The target is a lipocalin-like domain-containing protein from Pseudomonadota.

Target sequence: MSISKGNSFLGRWKLESCVGNSGGIHIYPIGSEPFGMLTYTEQYMMVFIASGKRTQFSTEDIRAIPSEQIVADFPKFETYCGHYDVNHDKNIVTHFIENSKVPNQIGTEFRRYFSFEYDKLILKSTDGIFLNGESWLFELIWNREE

Starting minibinder sequence: SQTALEKVISLYFRYLLFANDPVILDFLEDLIDYVVENGLQDDSEAVEEAAEEIAEEQASKKDEDDAIRIYATVKEVKEILS

A model of the two together, with the target as the first chain:
């Protein structure tokens, strides 16, 4: 039955958008044309997300890249991998971080509300983040590629 | 179109979501507070000047690694506001 179609997350997904919202004000942490690839297997997931506006380093010699350029590019991409769990009753997917670009994220978890619409996976923050006296919520829209 | 404040808030969340670096987040929070307190929400040139002044003060109290990250962030502020 459902044995042949058990997991709608499986496959490869391409990022369409990443938007933060508070009271109808929209922000775009990685710009209006982000890049992202998200892959789920039965037990594991991997993601790479990057700003669409990354400045090339001033040299092709990786041993000579000025430190300030490396530091400036560090927040312009994100990548992590690990296992995941799906709570279908609450529509929450939890990513358990086994490794990450940011080592301090290892052993932590990220929870997202999920929904599927045609060939789209929509992942939303579960909790607001307070800044400047307001609560900000984030939504990522992913398009199925495989 | 986005105001200067909204662009700096976008940058804050870039660092929060993708780097979670408390030194940079403290710097950007101070900048956001300064911009709001001084009515600079849509004055990109004034926001860039404020970023330089705040960075100079904060970096003077930090080790070399933290100071490098703060000054790199000033460059990002200028870039997002350009």

Every structure and outcome here is a computed prediction, not a laboratory measurement.

Would Y15F be a step backward for this binder?

Prediction: No, a step forward. Binder position 15, in helix 1, rests against target Pro75 with either ring, so the tyrosine hydroxyl appears unnecessary beside this nonpolar residue. The binder's neighboring Arg14 also gains contact with target Lys76. This variant becomes the reference, the design on which further changes are made and judged.

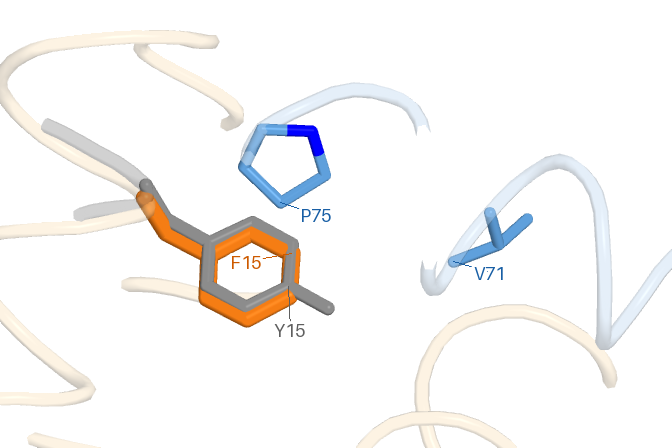
Y15F near target Val71 and Pro75, with the old side chain gray, the new one orange and target residues blue. Each close-up shows one of several predicted models, with close polar atoms joined by dashes; some don't hold up in repeat predictions, and the text doesn't count them.

So if I introduce F18W, does binding go down?

Prediction: Yes, modelled binding drops. Binder Phe18, in helix 1, meets target Ile30, Pro75 and Glu78, and its backbone hydrogen-bonds to target Lys101. Tryptophan keeps all this and adds target Ile49 and Phe77, while binder Arg14 loses its packing against target Lys76. The larger ring may fit less comfortably despite touching more. The reference stays.

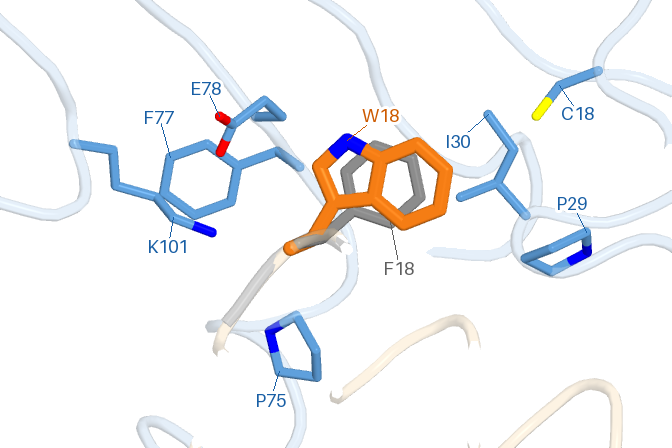
F18W among target Pro29, Ile30, Pro75, Phe77, Glu78 and Lys101.

Would R14Q+T73V+K75G tighten or loosen the grip on the target?

Prediction: It should tighten it. In binder helix 1, Gln14 keeps arginine's packing and its hydrogen bond to the target's Pro29 backbone, without putting a positive charge beside target Lys76. Binder Leu17 gains contact with target Pro29, while binder Val73 and Gly75, in helix 4, make no lasting contact. Relief of repulsion is plausible, though no single change is isolated. All three enter the reference.

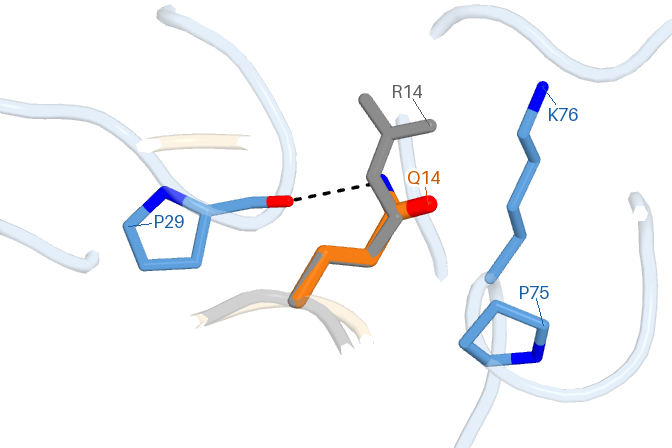
R14Q beside target Pro29, Pro75 and Lys76.

Would the F13L+E29L+I32H variant hurt the binder's grip on the target?

Prediction: Yes, it is expected to weaken binding greatly. Binder Phe13, in helix 1, spans target Ile27, Pro29, Ile129, Leu131, Trp136 and Phe138; leucine reaches only Pro29, Trp136 and Phe138. In binder helix 2, His32 keeps target Asn132 but loses Leu131, which position 29 only grazes either way. Contacts with target Ile25 and His26 also disappear. Poorer coverage of the hydrophobic patch is a likely cause, and the reference stands.

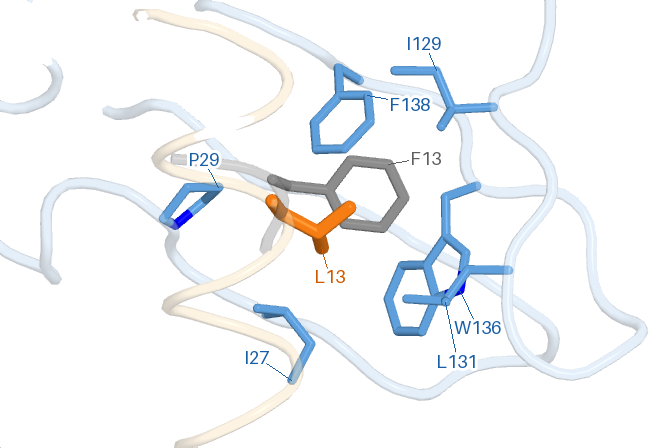
F13L against target Ile27, Pro29, Ile129, Leu131, Trp136 and Phe138.

Would Y12M+A72T+E76W set this binder back?

Prediction: Yes, computed binding worsens sharply. In the reference, binder Tyr12, in helix 1, lies against target Leu131. In helix 4, binder Ala72 meets target Glu68 and Val71, while binder Glu76 touches target Ala72 and forms a salt bridge with target Lys76. Tryptophan cannot make that bridge, but the variant has no reliable placement, so its contacts are unknown. It is dropped.

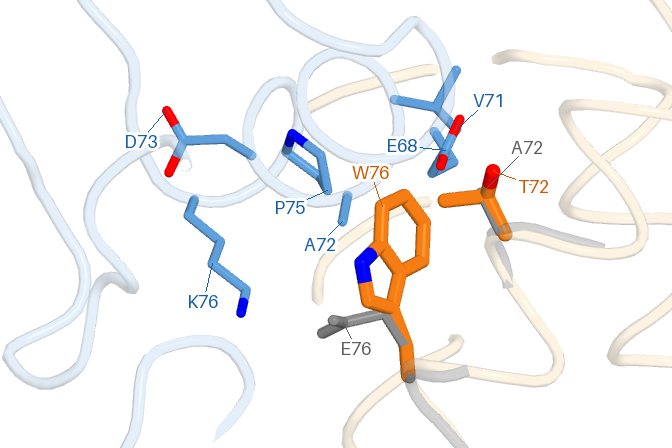
E76W and A72T, overlaid on the reference pose, near target Glu68, Val71, Ala72 and Lys76.

If I introduce Q14V, does binding go down?

Prediction: Yes, predicted binding falls steeply. Binder Val14 still touches target Pro29 and Pro75, but loses Lys76 and cannot hydrogen-bond to the Pro29 backbone. Binder Ser10 also loses its hydrogen bond to the target's Tyr28 backbone, and binder Leu17 leaves target Pro29. Position 14 seems to need a hydrogen-bond donor with some reach, and the reference keeps glutamine.

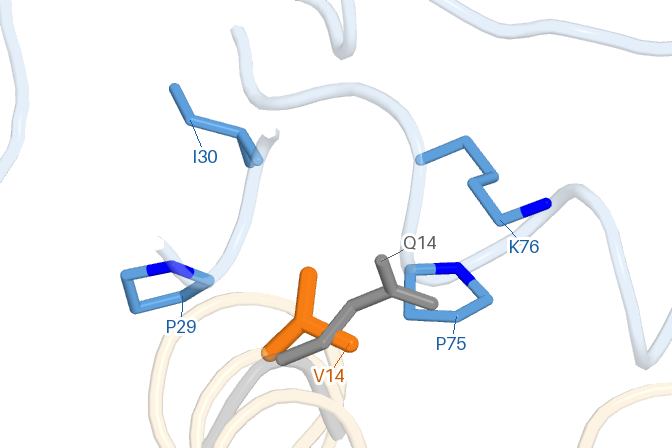
Q14V beside target Pro29, Ile30, Pro75 and Lys76.

Would F13T+L17G tighten or loosen the hold on the target?

Prediction: It should loosen it severely. In the reference, binder Phe13 covers the target's hydrophobic patch, and binder Leu17, a helical turn away, meets target Pro29 and Phe138. The variant cannot be placed with confidence. Both changes remove nonpolar bulk, and glycine may also destabilize helix 1. Neither is kept.

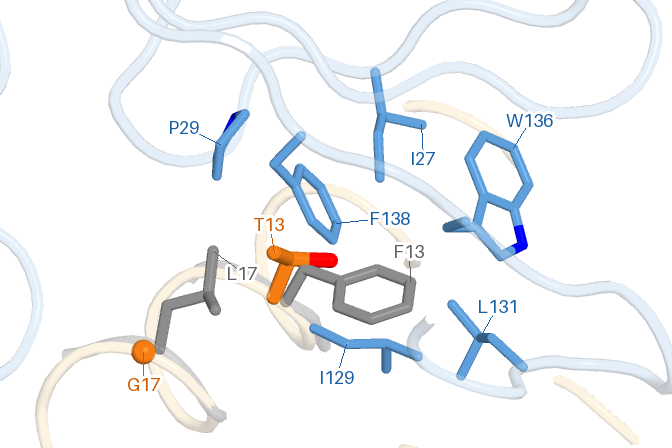
F13T+L17G facing target Ile27, Pro29, Ile129, Leu131, Trp136 and Phe138.

Would the S10D+Y12W+F18A variant hurt the binder's grip?

Prediction: Yes, modelled binding is far weaker, and no dependable bound arrangement emerges. All three changes fall in binder helix 1. Aspartate cannot donate serine's hydrogen bond to target Tyr28, tryptophan adds bulk where tyrosine meets target Leu131, and alanine removes the ring lying against target Ile30, Pro75 and Glu78. Any of these could contribute. The reference is unchanged.

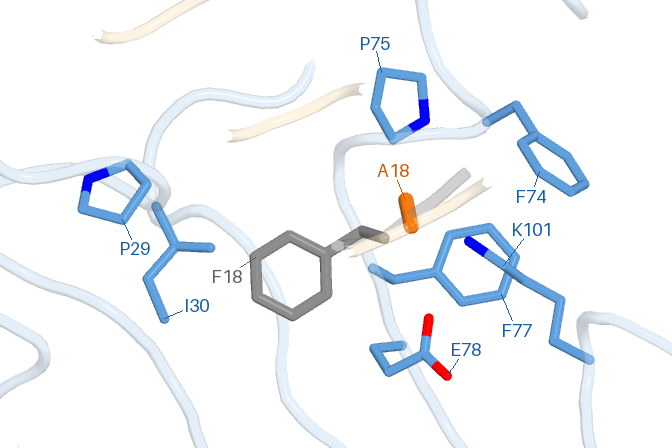
F18A near target Ile30, Phe74, Pro75, Phe77, Glu78 and Lys101.

Would S60A be a step backward?

Prediction: No, more like standing still. Binder position 60 sits in helix 3, where neither serine nor alanine makes persistent contact with the target, which probably explains the indifference. The reference keeps serine.

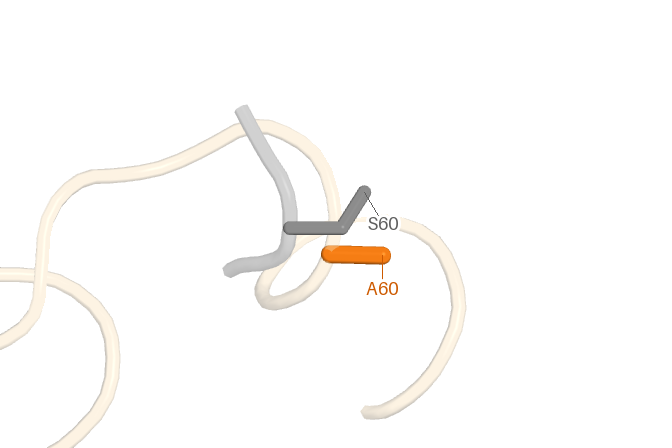
S60A, with no target residue close enough to be drawn.

So if I introduce Q41E+S60A, does binding fall?

Prediction: No, it is expected to hold steady. Binder position 41 lies in a loop and, like position 60, stays out of the interface before and after. A negative charge there seems to matter little, and neither change is carried forward.

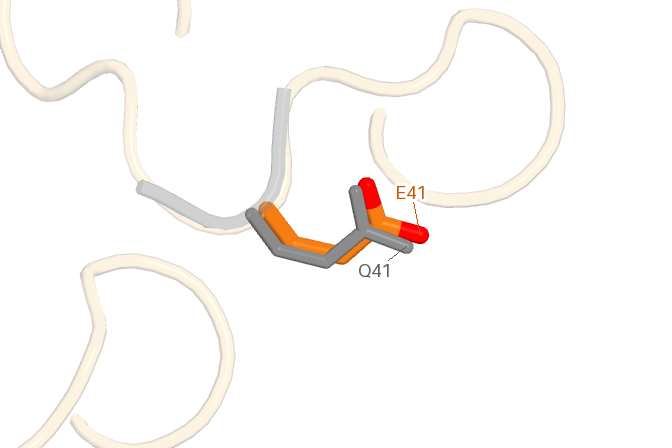
Q41E, with no target residue near enough to appear.

Would Q2V+D33S+A72N tighten or loosen the grip?

Prediction: It should loosen it. Binder Gln2, in the opening loop, hydrogen-bonds to the target's His26 backbone and leans on its Tyr28; valine does neither. Binder Asn72 only brushes target Glu68 and Val71, where alanine sits snugly, and binder Glu76 loses target Ala72. Binder position 33, in helix 2, skims target Asn132 either way. The losses at positions 2 and 72 are the likelier causes. The reference stays.

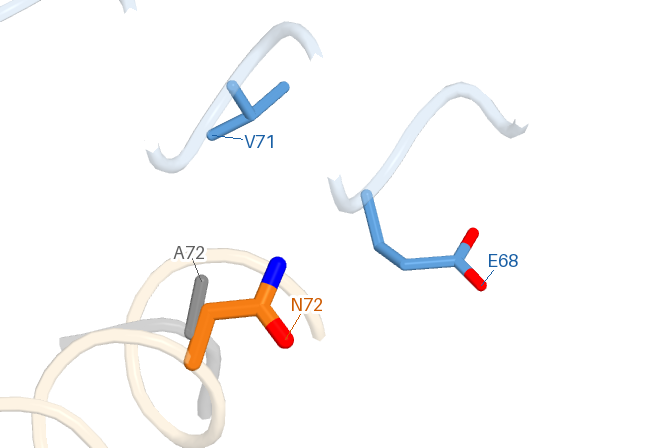
A72N beside target Glu68 and Val71.

Would the I24V+D30S variant hurt the binder's hold on the target?

Prediction: No, binding is predicted to stay about level. Both changes lie in binder helix 2 and appear peripheral: position 24 gives up a faint touch on target Val71, and position 30 has no regular partner either way. Binder Glu29 settles against target Leu131 without evident benefit. The variant is not adopted.

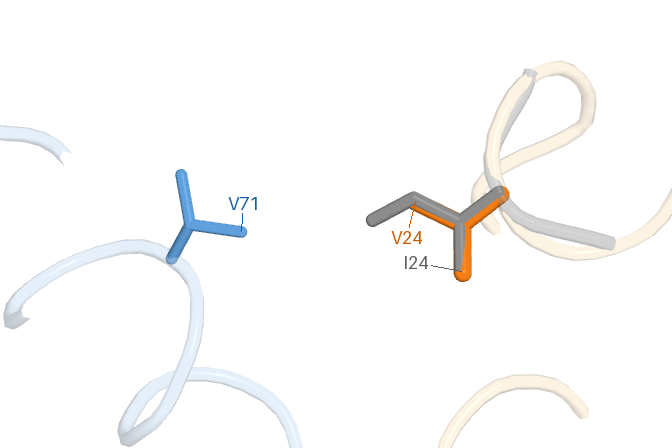
I24V near target Val71.

Would E6L+F18L be a step backward for this binder?

Prediction: Yes, computed binding worsens greatly. Binder position 6, in helix 1, touches target Ile25 either way. Binder Leu18 keeps phenylalanine's partners and adds target Lys76 and Phe77, yet binder Ile9 loses target Ile27 and binder Gln14 loses its hydrogen bond to target Pro29. Helix 1 may be seated differently, though neither change can be blamed alone. Both are dropped.

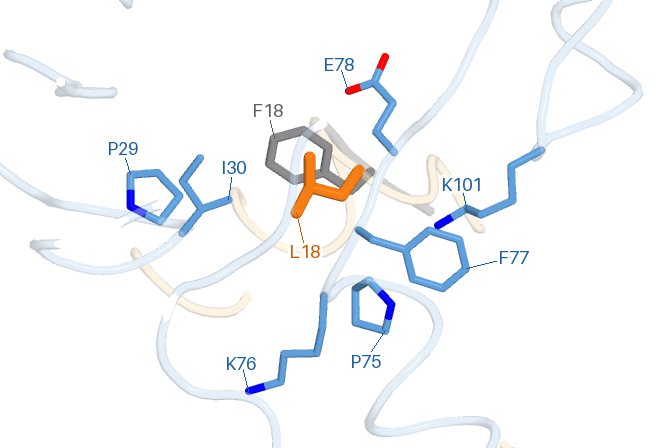
F18L among target Ile30, Pro75, Lys76, Phe77, Glu78 and Lys101.

If I introduce L16K+D63S, does binding go down?

Prediction: No, modelled binding goes up. Binder Lys16, in helix 1, lies against target Ile129 as leucine does, presumably through its hydrocarbon stem. Binder loop position 63 has no lasting target contact before or after, and binder Glu29 gains packing on target Leu131. That gain also appears with I24V+D30S, so the contacts do not clearly explain the improvement. Both changes join the reference.

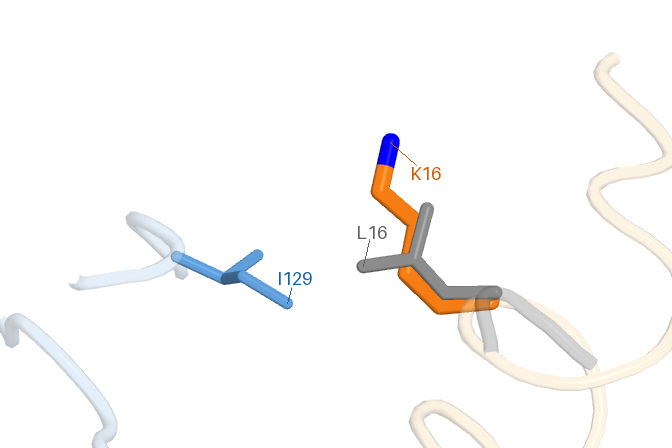
L16K against target Ile129.

Would F18M+E76Q tighten or loosen the grip on the target?

Prediction: It should loosen it a great deal. Binder Met18 retains phenylalanine's contacts and adds target Ile49 and Phe77. Binder Gln76 still touches target Ala72 but loses the salt bridge to target Lys76, and binder Gln2 slips off target Tyr28. The missing ring, the missing charge or both may be responsible. The reference stands.

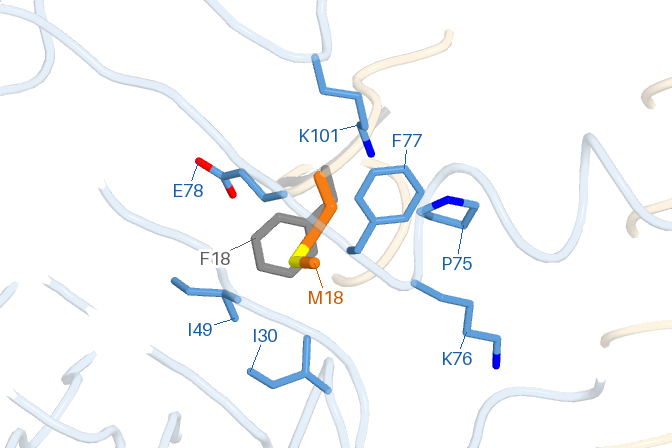
F18M among target Ile30, Ile49, Pro75, Phe77, Glu78 and Lys101.

Would the Q2L+Q14L+E76D variant hurt the binder's grip?

Prediction: Yes, it is expected to weaken binding drastically. The leucines forfeit the backbone hydrogen bonds to target His26 and Pro29, although binder Leu14 still packs locally. The shorter binder Asp76 scarcely reaches target Lys76, losing the salt bridge. Binder Ser10, Leu17 and Glu29 also lose their respective links to target Tyr28, Pro29 and Leu131. The pattern resembles Q14V and suggests that polar anchors matter. The variant is dropped.

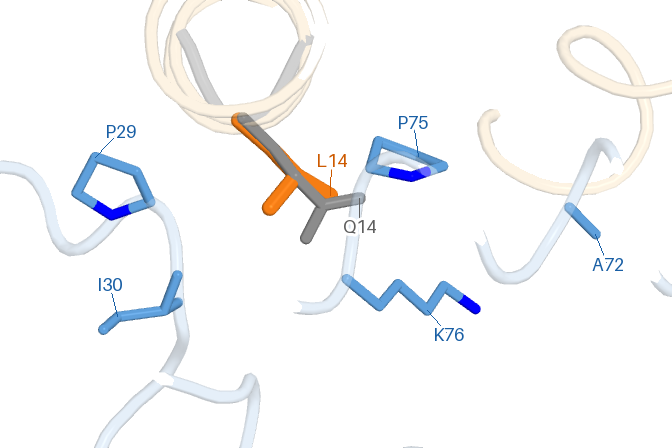
Q14L beside target Pro29, Ile30, Ala72, Pro75 and Lys76.

The best design overall carries R14Q+Y15F+L16K+D63S+T73V+K75G. It has a confidently modelled interface and is predicted to bind far better than the starting design.

Final sequence: SQTALEKVISLYFQFKLFANDPVILDFLEDLIDYVVENGLQDDSEAVEEAAEEIAEEQASKKSEDDAIRIYAVVGEVKEILS

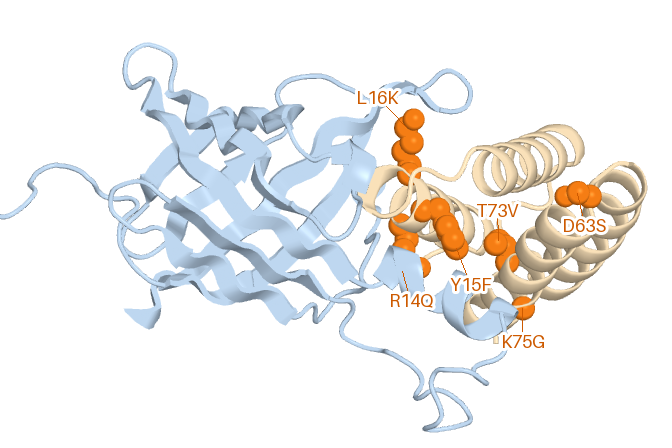
The final complex, with the target pale blue, the binder pale orange and side chains that differ from the start as orange spheres.

The predictions favor a binder whose helix 1 covers the target's nonpolar surface with well-fitted side chains. Phenylalanine at binder position 13, flanked by Ile9 and Leu17, suits the patch around target Leu131, Trp136 and Phe138. Phenylalanine is also preferred over tyrosine at binder position 15 and over tryptophan at 18, both beside target Pro75. Every variant replacing binder Phe18 fares worse, even when it touches more of the target, though only F18W tests that position alone.

Around this core, the predictions favor hydrogen-bond donors at binder positions 2, 10 and 14 for the target's backbone, with neutral glutamine the best seen at 14. They also favor a small alanine at binder position 72 and a glutamate at 76 that reaches target Lys76, and they accommodate lysine at 16. Much of this evidence comes from combined changes. They disfavor shrinking the core side chains, replacing polar anchors with hydrophobic ones, and probably placing positive charge beside target Lys76.